# Side-chain swaps in a minibinder against a YugN-like protein

The target is a YugN-like family protein from Bacillaceae.

Target sequence: MKFKENKLEGVIIEFQVLEEIMNESGFDYQFDYERVTFDYKMIDEVKNDTYYFRIPAHVEQGEIPKAGSTVRMMVPYVGKHYYPHGIEYDEEFPTRVLDKCAQKLNLVQGKIEAEKQD

Starting binder: GLIEIFKDENSAIEFLEKKGYKIKDIKEFKKVDYTRVFIKTEDNERFVLVIHGNSYKLYKYDPDYPYYPQ

All structures and binding effects here are computed estimates that experiments would still have to confirm.

## The binder's strands and C-terminal loop

Against the target, D25E+F29K+F38M makes for a worse predicted binder than the starting design, our first template. In the template, the binder's Phe29 and Phe38 both rest against target Phe31, while binder Asp25 only grazes target Tyr33. The variant cannot be placed reliably, so its contacts are unknown. Trading those rings for a charged lysine and a flexible methionine plausibly leaves the target's ring poorly covered.

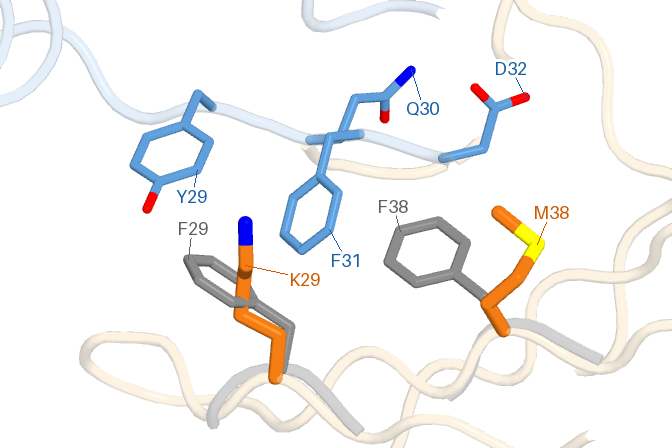
F38M and F29K on the template's pose near target Tyr29, Gln30, Phe31 and Asp32, with old side chains gray, new ones orange and target residues blue. Here and below, any dashes link polar atoms that lie close in one sampled model; the text follows the consensus of the predictions, so the two can differ.

The binder with R36Y+D64P+Y65K is expected to bind less avidly than the template. Binder Arg36 normally hydrogen-bonds to the backbone of target Tyr29. In the binder's loop, Asp64 forms a salt bridge with target Arg35, and Tyr65 lies against target His81, Pro84 and Gly86. No dependable pose emerges. Proline removes a charge and a backbone NH, and lysine removes a flat ring, so there are several candidate causes.

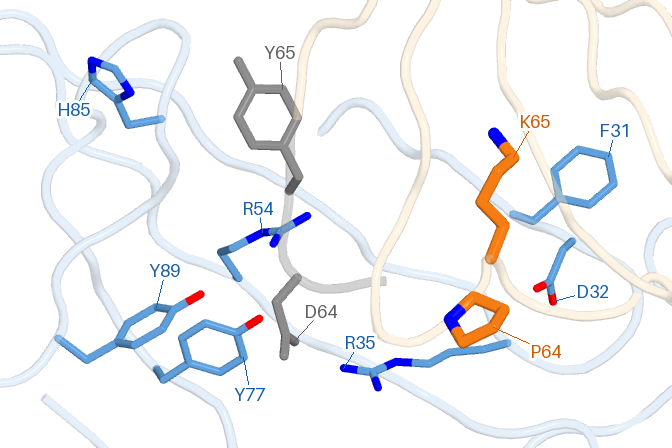
D64P and Y65K on the template's pose, near target Arg35, Arg54, Tyr77 and His85.

R36Q+Y61N is predicted to be affinity-enhancing. Binder Gln36 gives up the arginine's hydrogen bond and only brushes target Tyr29 and Gln30, while Asn61 keeps the tyrosine's hydrogen bond to target Asp32. Elsewhere, the backbone of binder Pro63 picks up target Arg54, and binder Tyr68 meets target Tyr29. Smaller polar side chains may let the loop settle better, though neither swap can take the credit alone. This variant becomes the template.

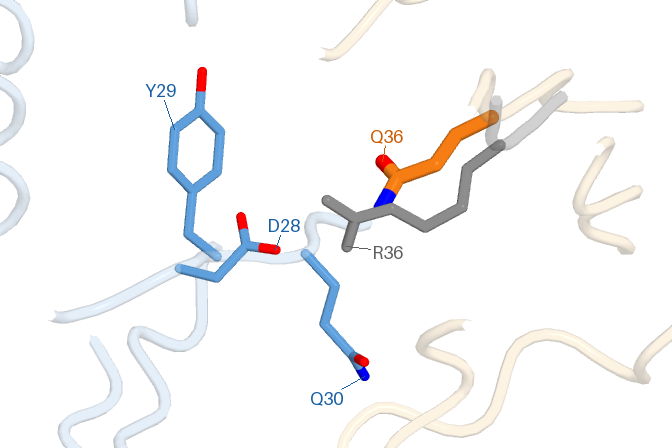
R36Q beside target Asp28, Tyr29 and Gln30.

With D64L+P66Q, computed affinity decreases relative to the template. Binder Asp64 has been bonding to target Arg35, Arg54, Tyr77 and Tyr89, and Pro66 nestles against target Tyr52, His81 and Ile87. The variant's position is uncertain. Leucine cannot replace a carboxylate among polar partners, and glutamine probably loosens a turn that proline held in shape.

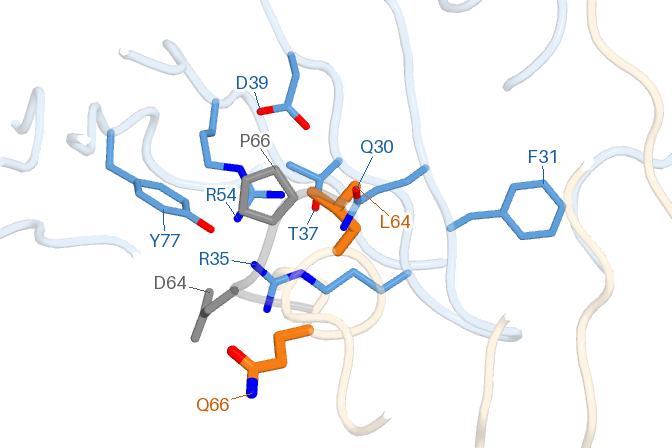
P66Q and D64L on the template's pose, near target Arg35, Asp39, Arg54 and Tyr77.

## The central strands and the tail

F38N+P66T leaves predicted binding about unchanged, and the template stays. Binder Asn38 replaces ring contact with target Phe31 by a hydrogen bond to that residue's backbone and contact with target Tyr33. Thr66 keeps target Tyr52 but loses His81 and Ile87. Binder Gln36 and Lys40 gain hydrogen bonds, while Tyr34 and Tyr65 lose some. Gains seem to offset losses, so neither the ring at 38 nor the proline at 66 looks indispensable.

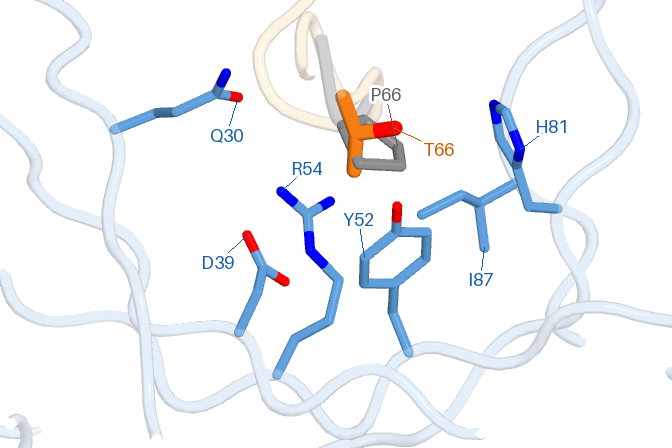
P66T with target Tyr52, Arg54, His81 and Ile87.

Y65P+P69V+Q70R should bind much less avidly than the template, going by the prediction. Binder Tyr65 spreads over target His81, Pro84 and Gly86 and makes hydrogen bonds there. By comparison, Pro69 hardly reaches target Lys41, and Gln70 leans on target Tyr83. The modelled complex is unreliable. Losing the well-connected tyrosine is my first suspect, since proline has neither its reach nor its hydroxyl.

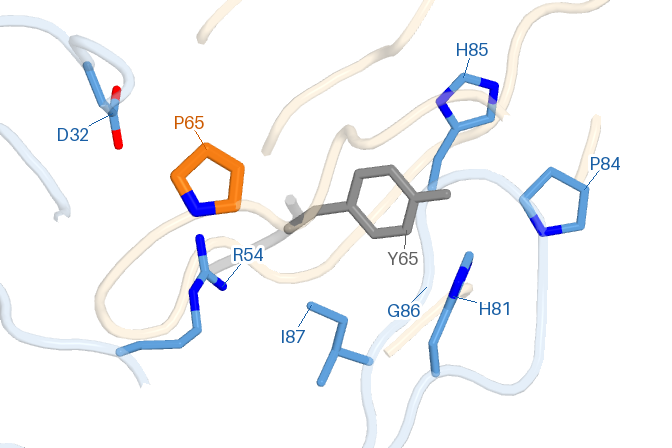
Y65P with target His81, Pro84, His85, Gly86 and Ile87.

R46A+Y67F comes out as strongly affinity-enhancing in the calculation and becomes the template. Binder Ala46 still touches target Tyr33 but gives up the arginine's salt bridges to target Asp32 and Glu34. Phe67 stays against target Gln30 without the tyrosine's hydrogen bonds. Meanwhile, binder Gln36 bonds to the backbone of target Tyr29, and binder Phe38 and Asn44 engage target Tyr33.

The lost bonds do not explain a gain. Exposed salt bridges often contribute little, and shedding bulk may let the neighbours fit better.

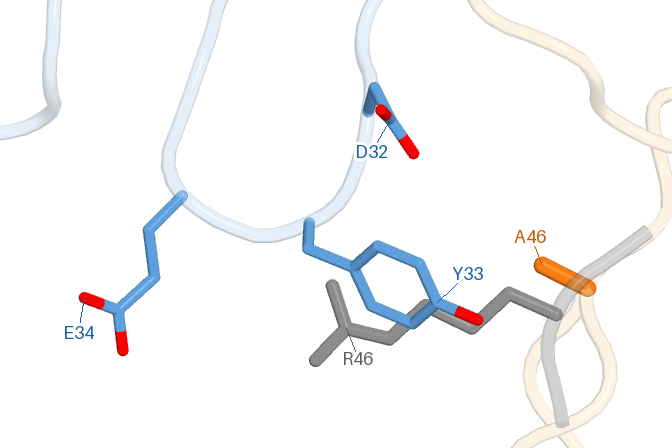
R46A beside target Asp32, Tyr33 and Glu34.

## The second strand and the target's Asp28–Asp32 stretch

For F29M+K31L, predicted affinity falls far below the template's. Binder Phe29 sits among target Tyr29, Phe31, Ile64 and Pro65. Binder Lys31 pairs with target Asp28 and hydrogen-bonds to the backbone of target Tyr29. No trustworthy pose is found. Both swaps are hydrophobic, but methionine probably fills the patch less well than a ring, and leucine cannot make the lysine's polar contacts.

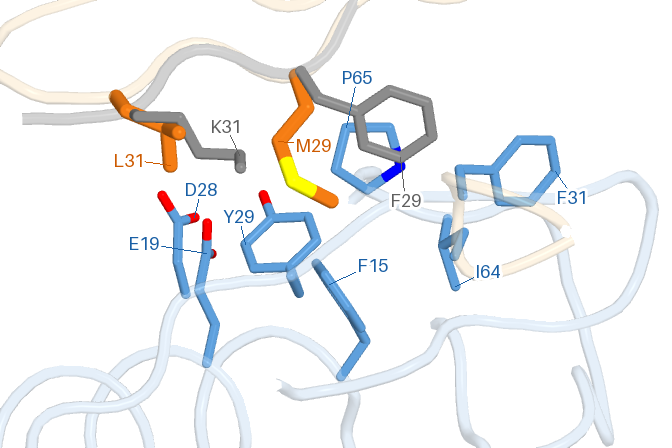
F29M and K31L on the template's pose, near target Asp28, Tyr29, Phe31, Ile64 and Pro65.

K27R+D62E+F67V makes for a better predicted binder and is carried forward as the template. Binder Arg27 keeps the lysine's contact with target Phe31 and salt bridge to Glu63, and adds a hydrogen bond to the backbone of target Ile64, as suits a guanidinium group's extra donors. Val67 still touches target Gln30 and now bonds to it through its own backbone. Glu62, like the aspartate, is marginal.

Binder Asn61 also gains bonds to target Gln30 and the Phe31 backbone, while binder Asn44 and Ala46 let go of target Tyr33. The improvement belongs to the set as a whole.

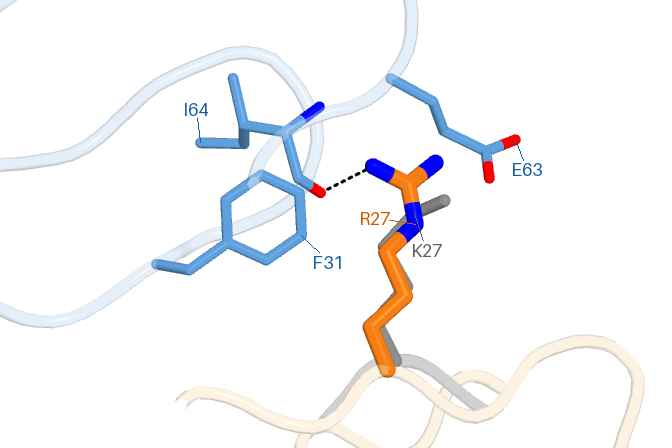
K27R with target Phe31, Glu63 and Ile64.

The binder with V32L+Q36I+N61A is predicted to bind far less avidly than the template. Binder Val32 only skims target Asn23, but Gln36 bonds to the target's Tyr29 backbone, and Asn61 to its Gln30, Phe31 and Asp32. The variant has no convincing placement. Isoleucine and alanine side chains cannot hydrogen-bond, which likely leaves this polar strand short of partners.

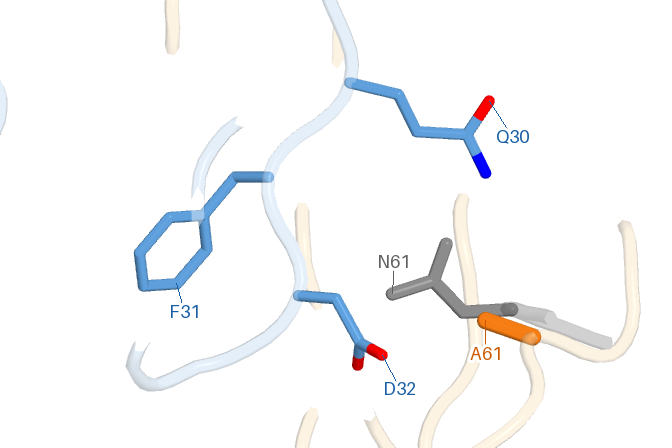
N61A on the template's pose, beside target Gln30, Phe31 and Asp32.

F29M+N61D+D64L classes as strongly affinity-reducing in the prediction. In this template, binder Asp64 forms a salt bridge with target Arg54, a hydrogen bond with Tyr89 and a backbone pairing with Ile87. Leucine removes its charge, and Met29 again takes the ring off the hydrophobic patch. Asp61 swaps a donor amide for a negative charge beside target Asp32, which could be repulsive. Without a reliable pose, the effects cannot be separated.

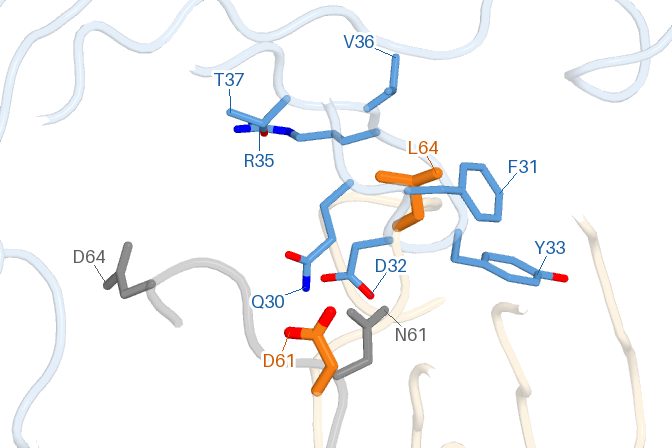
D64L and N61D on the template's pose, near target Gln30, Phe31, Asp32 and Arg35.

With F29W+Q36T, computed affinity drops sharply relative to the template. The binding mode is unresolved, but tryptophan may be too large for the space binder Phe29 occupies between target Tyr29, Phe31, Ile64 and Pro65. Threonine may be too short to reach the target's Tyr29 backbone as binder Gln36 does. Staying aromatic and polar, respectively, is apparently not enough.

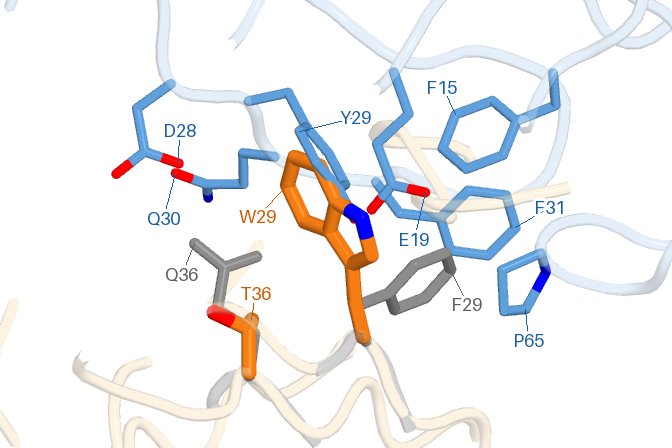
F29W and Q36T on the template's pose, near target Tyr29, Gln30, Phe31 and Pro65.

## The loop at target Arg54 and the strands at Tyr33

P63H+D64N makes for a much worse predicted binder. In the template, binder Pro63 accepts a backbone hydrogen bond from target Arg54, and Asp64 pairs with the same arginine. The variant gives no pose worth interpreting. Asparagine keeps the aspartate's shape but not its charge, which points to the salt bridge, although losing proline's rigidity could matter too.

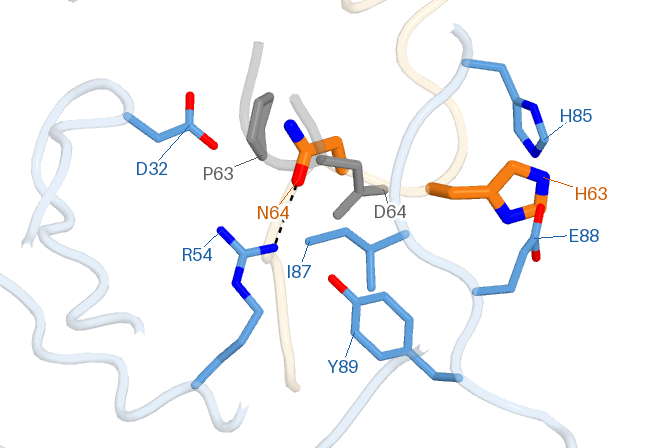
D64N and P63H with target Arg54, His85, Ile87 and Tyr89.

The F38Y+A46I binder is expected to hold the target far less avidly than the template does. Binder Phe38 lies against target Phe31 and Tyr33, and Ala46 is just within reach of target Asp32. Both swaps add bulk, and the variant's placement is doubtful. Crowding is a reasonable guess, consistent with the smaller Asn38 being tolerated earlier.

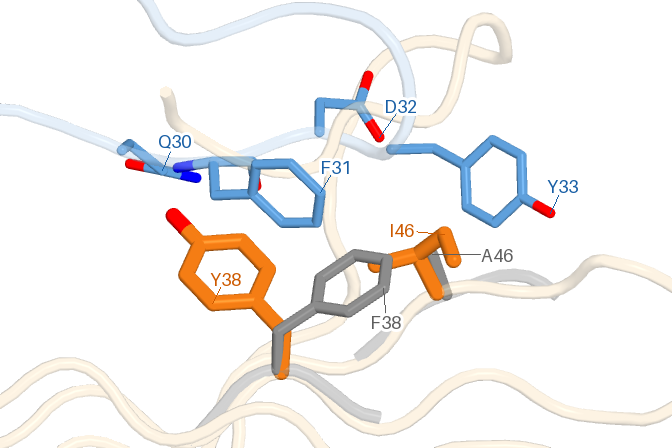
F38Y and A46I on the template's pose, near target Phe31, Asp32 and Tyr33.

E28V+F38Y is also computed to be strongly affinity-reducing, again without a credible pose. Binder Glu28 makes only glancing contact with target Pro65, so its contacts explain little. The swap shared with the previous variant is F38Y, suggesting that the added hydroxyl fits poorly by target Phe31 and Tyr33, though it is never tested alone.

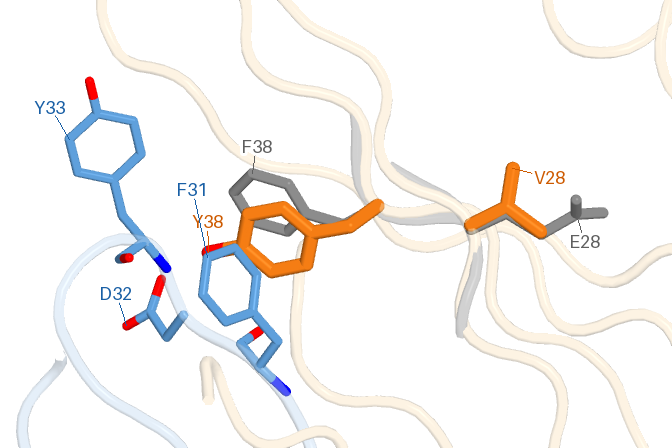
F38Y and E28V on the template's pose, near target Phe31, Asp32 and Tyr33.

## The contacts around target Asp28

For K31H+K40V, predicted affinity is greatly decreased, and the binder shifts on the target. His31 finds no lasting partner where binder Lys31 engaged target Asp28 and Tyr29. Val40 touches target Pro84, whereas the lysine lay along target Tyr33. Binder Tyr34, Gln36 and Tyr68 also lose contacts. A shorter, mostly neutral histidine probably cannot hold this end in register, though the valine may contribute.

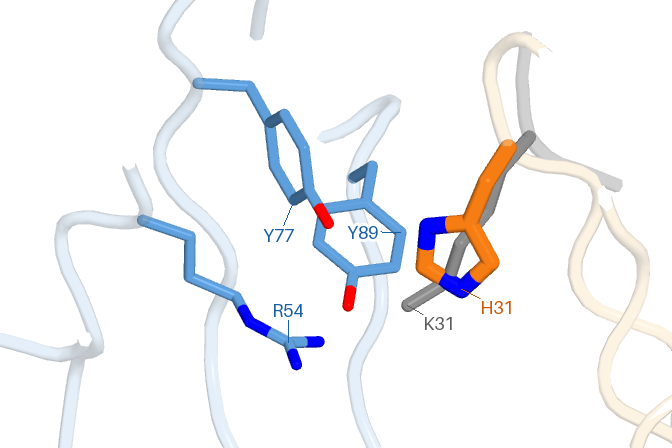
K31H with the old binder laid onto the new pose, near target Arg54, Tyr77 and Tyr89.

Finally, E62Y+Y68E makes for a far worse predicted binder. Binder Glu62 scarcely meets target Gln30, but Tyr68 fits among target Asp28, Tyr29, Gln30, Asp39 and Tyr52, hydrogen-bonding to Asp39. The variant cannot be positioned with confidence. Glutamate would remove that ring and put a negative charge near the target's aspartates, making it the likelier culprit.

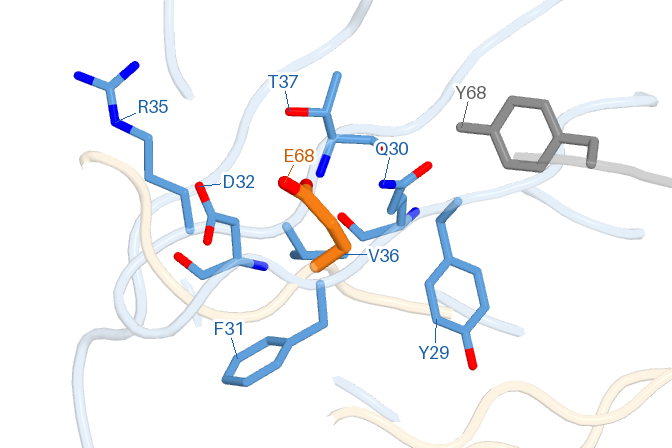
Y68E on the template's pose, near target Tyr29, Gln30, Phe31 and Asp32.

## What the predictions favor

The best design carries K27R+R36Q+R46A+Y61N+D62E+Y67V. It is predicted to bind far better than the start, with a confidently modelled interface.

Final binder: GLIEIFKDENSAIEFLEKKGYKIKDIREFKKVDYTQVFIKTEDNEAFVLVIHGNSYKLYKNEPDYPVYPQ

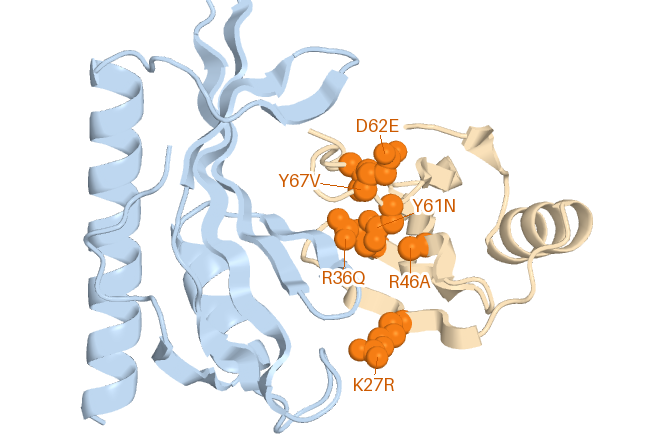
The final complex, with the target pale blue, the binder pale orange and side chains that differ from the start as orange spheres.

Every variant combines swaps, so preferences at single positions are inferences. On the binder's strands, the predictions favor phenylalanine at 29 for the target's Tyr29, Phe31, Ile64 and Pro65 patch, flanked by long cations: Arg27 for target Glu63 and Lys31 for target Asp28. Neutral amides at binder 36 and 61 suit the target's Tyr29–Asp32 stretch. Phenylalanine fits at 38, with asparagine tolerated in one pairing, and alanine fits at 46.

In the binder's C-terminal loop, they favor Asp64 facing target Arg54 and Tyr89, Tyr65 against target His85 and Gly86, and Tyr68 reaching target Asp39 and Tyr52. Compact residues serve at 66 and 67, and Pro63 offers its backbone to target Arg54.

The predictions argue against neutralizing binder Lys31 or Asp64, replacing the rings at 29, 65 or 68, adding bulk at 38 or 46, making 36 or 61 hydrophobic, and placing acids beside the target's Asp28, Asp32 or Asp39.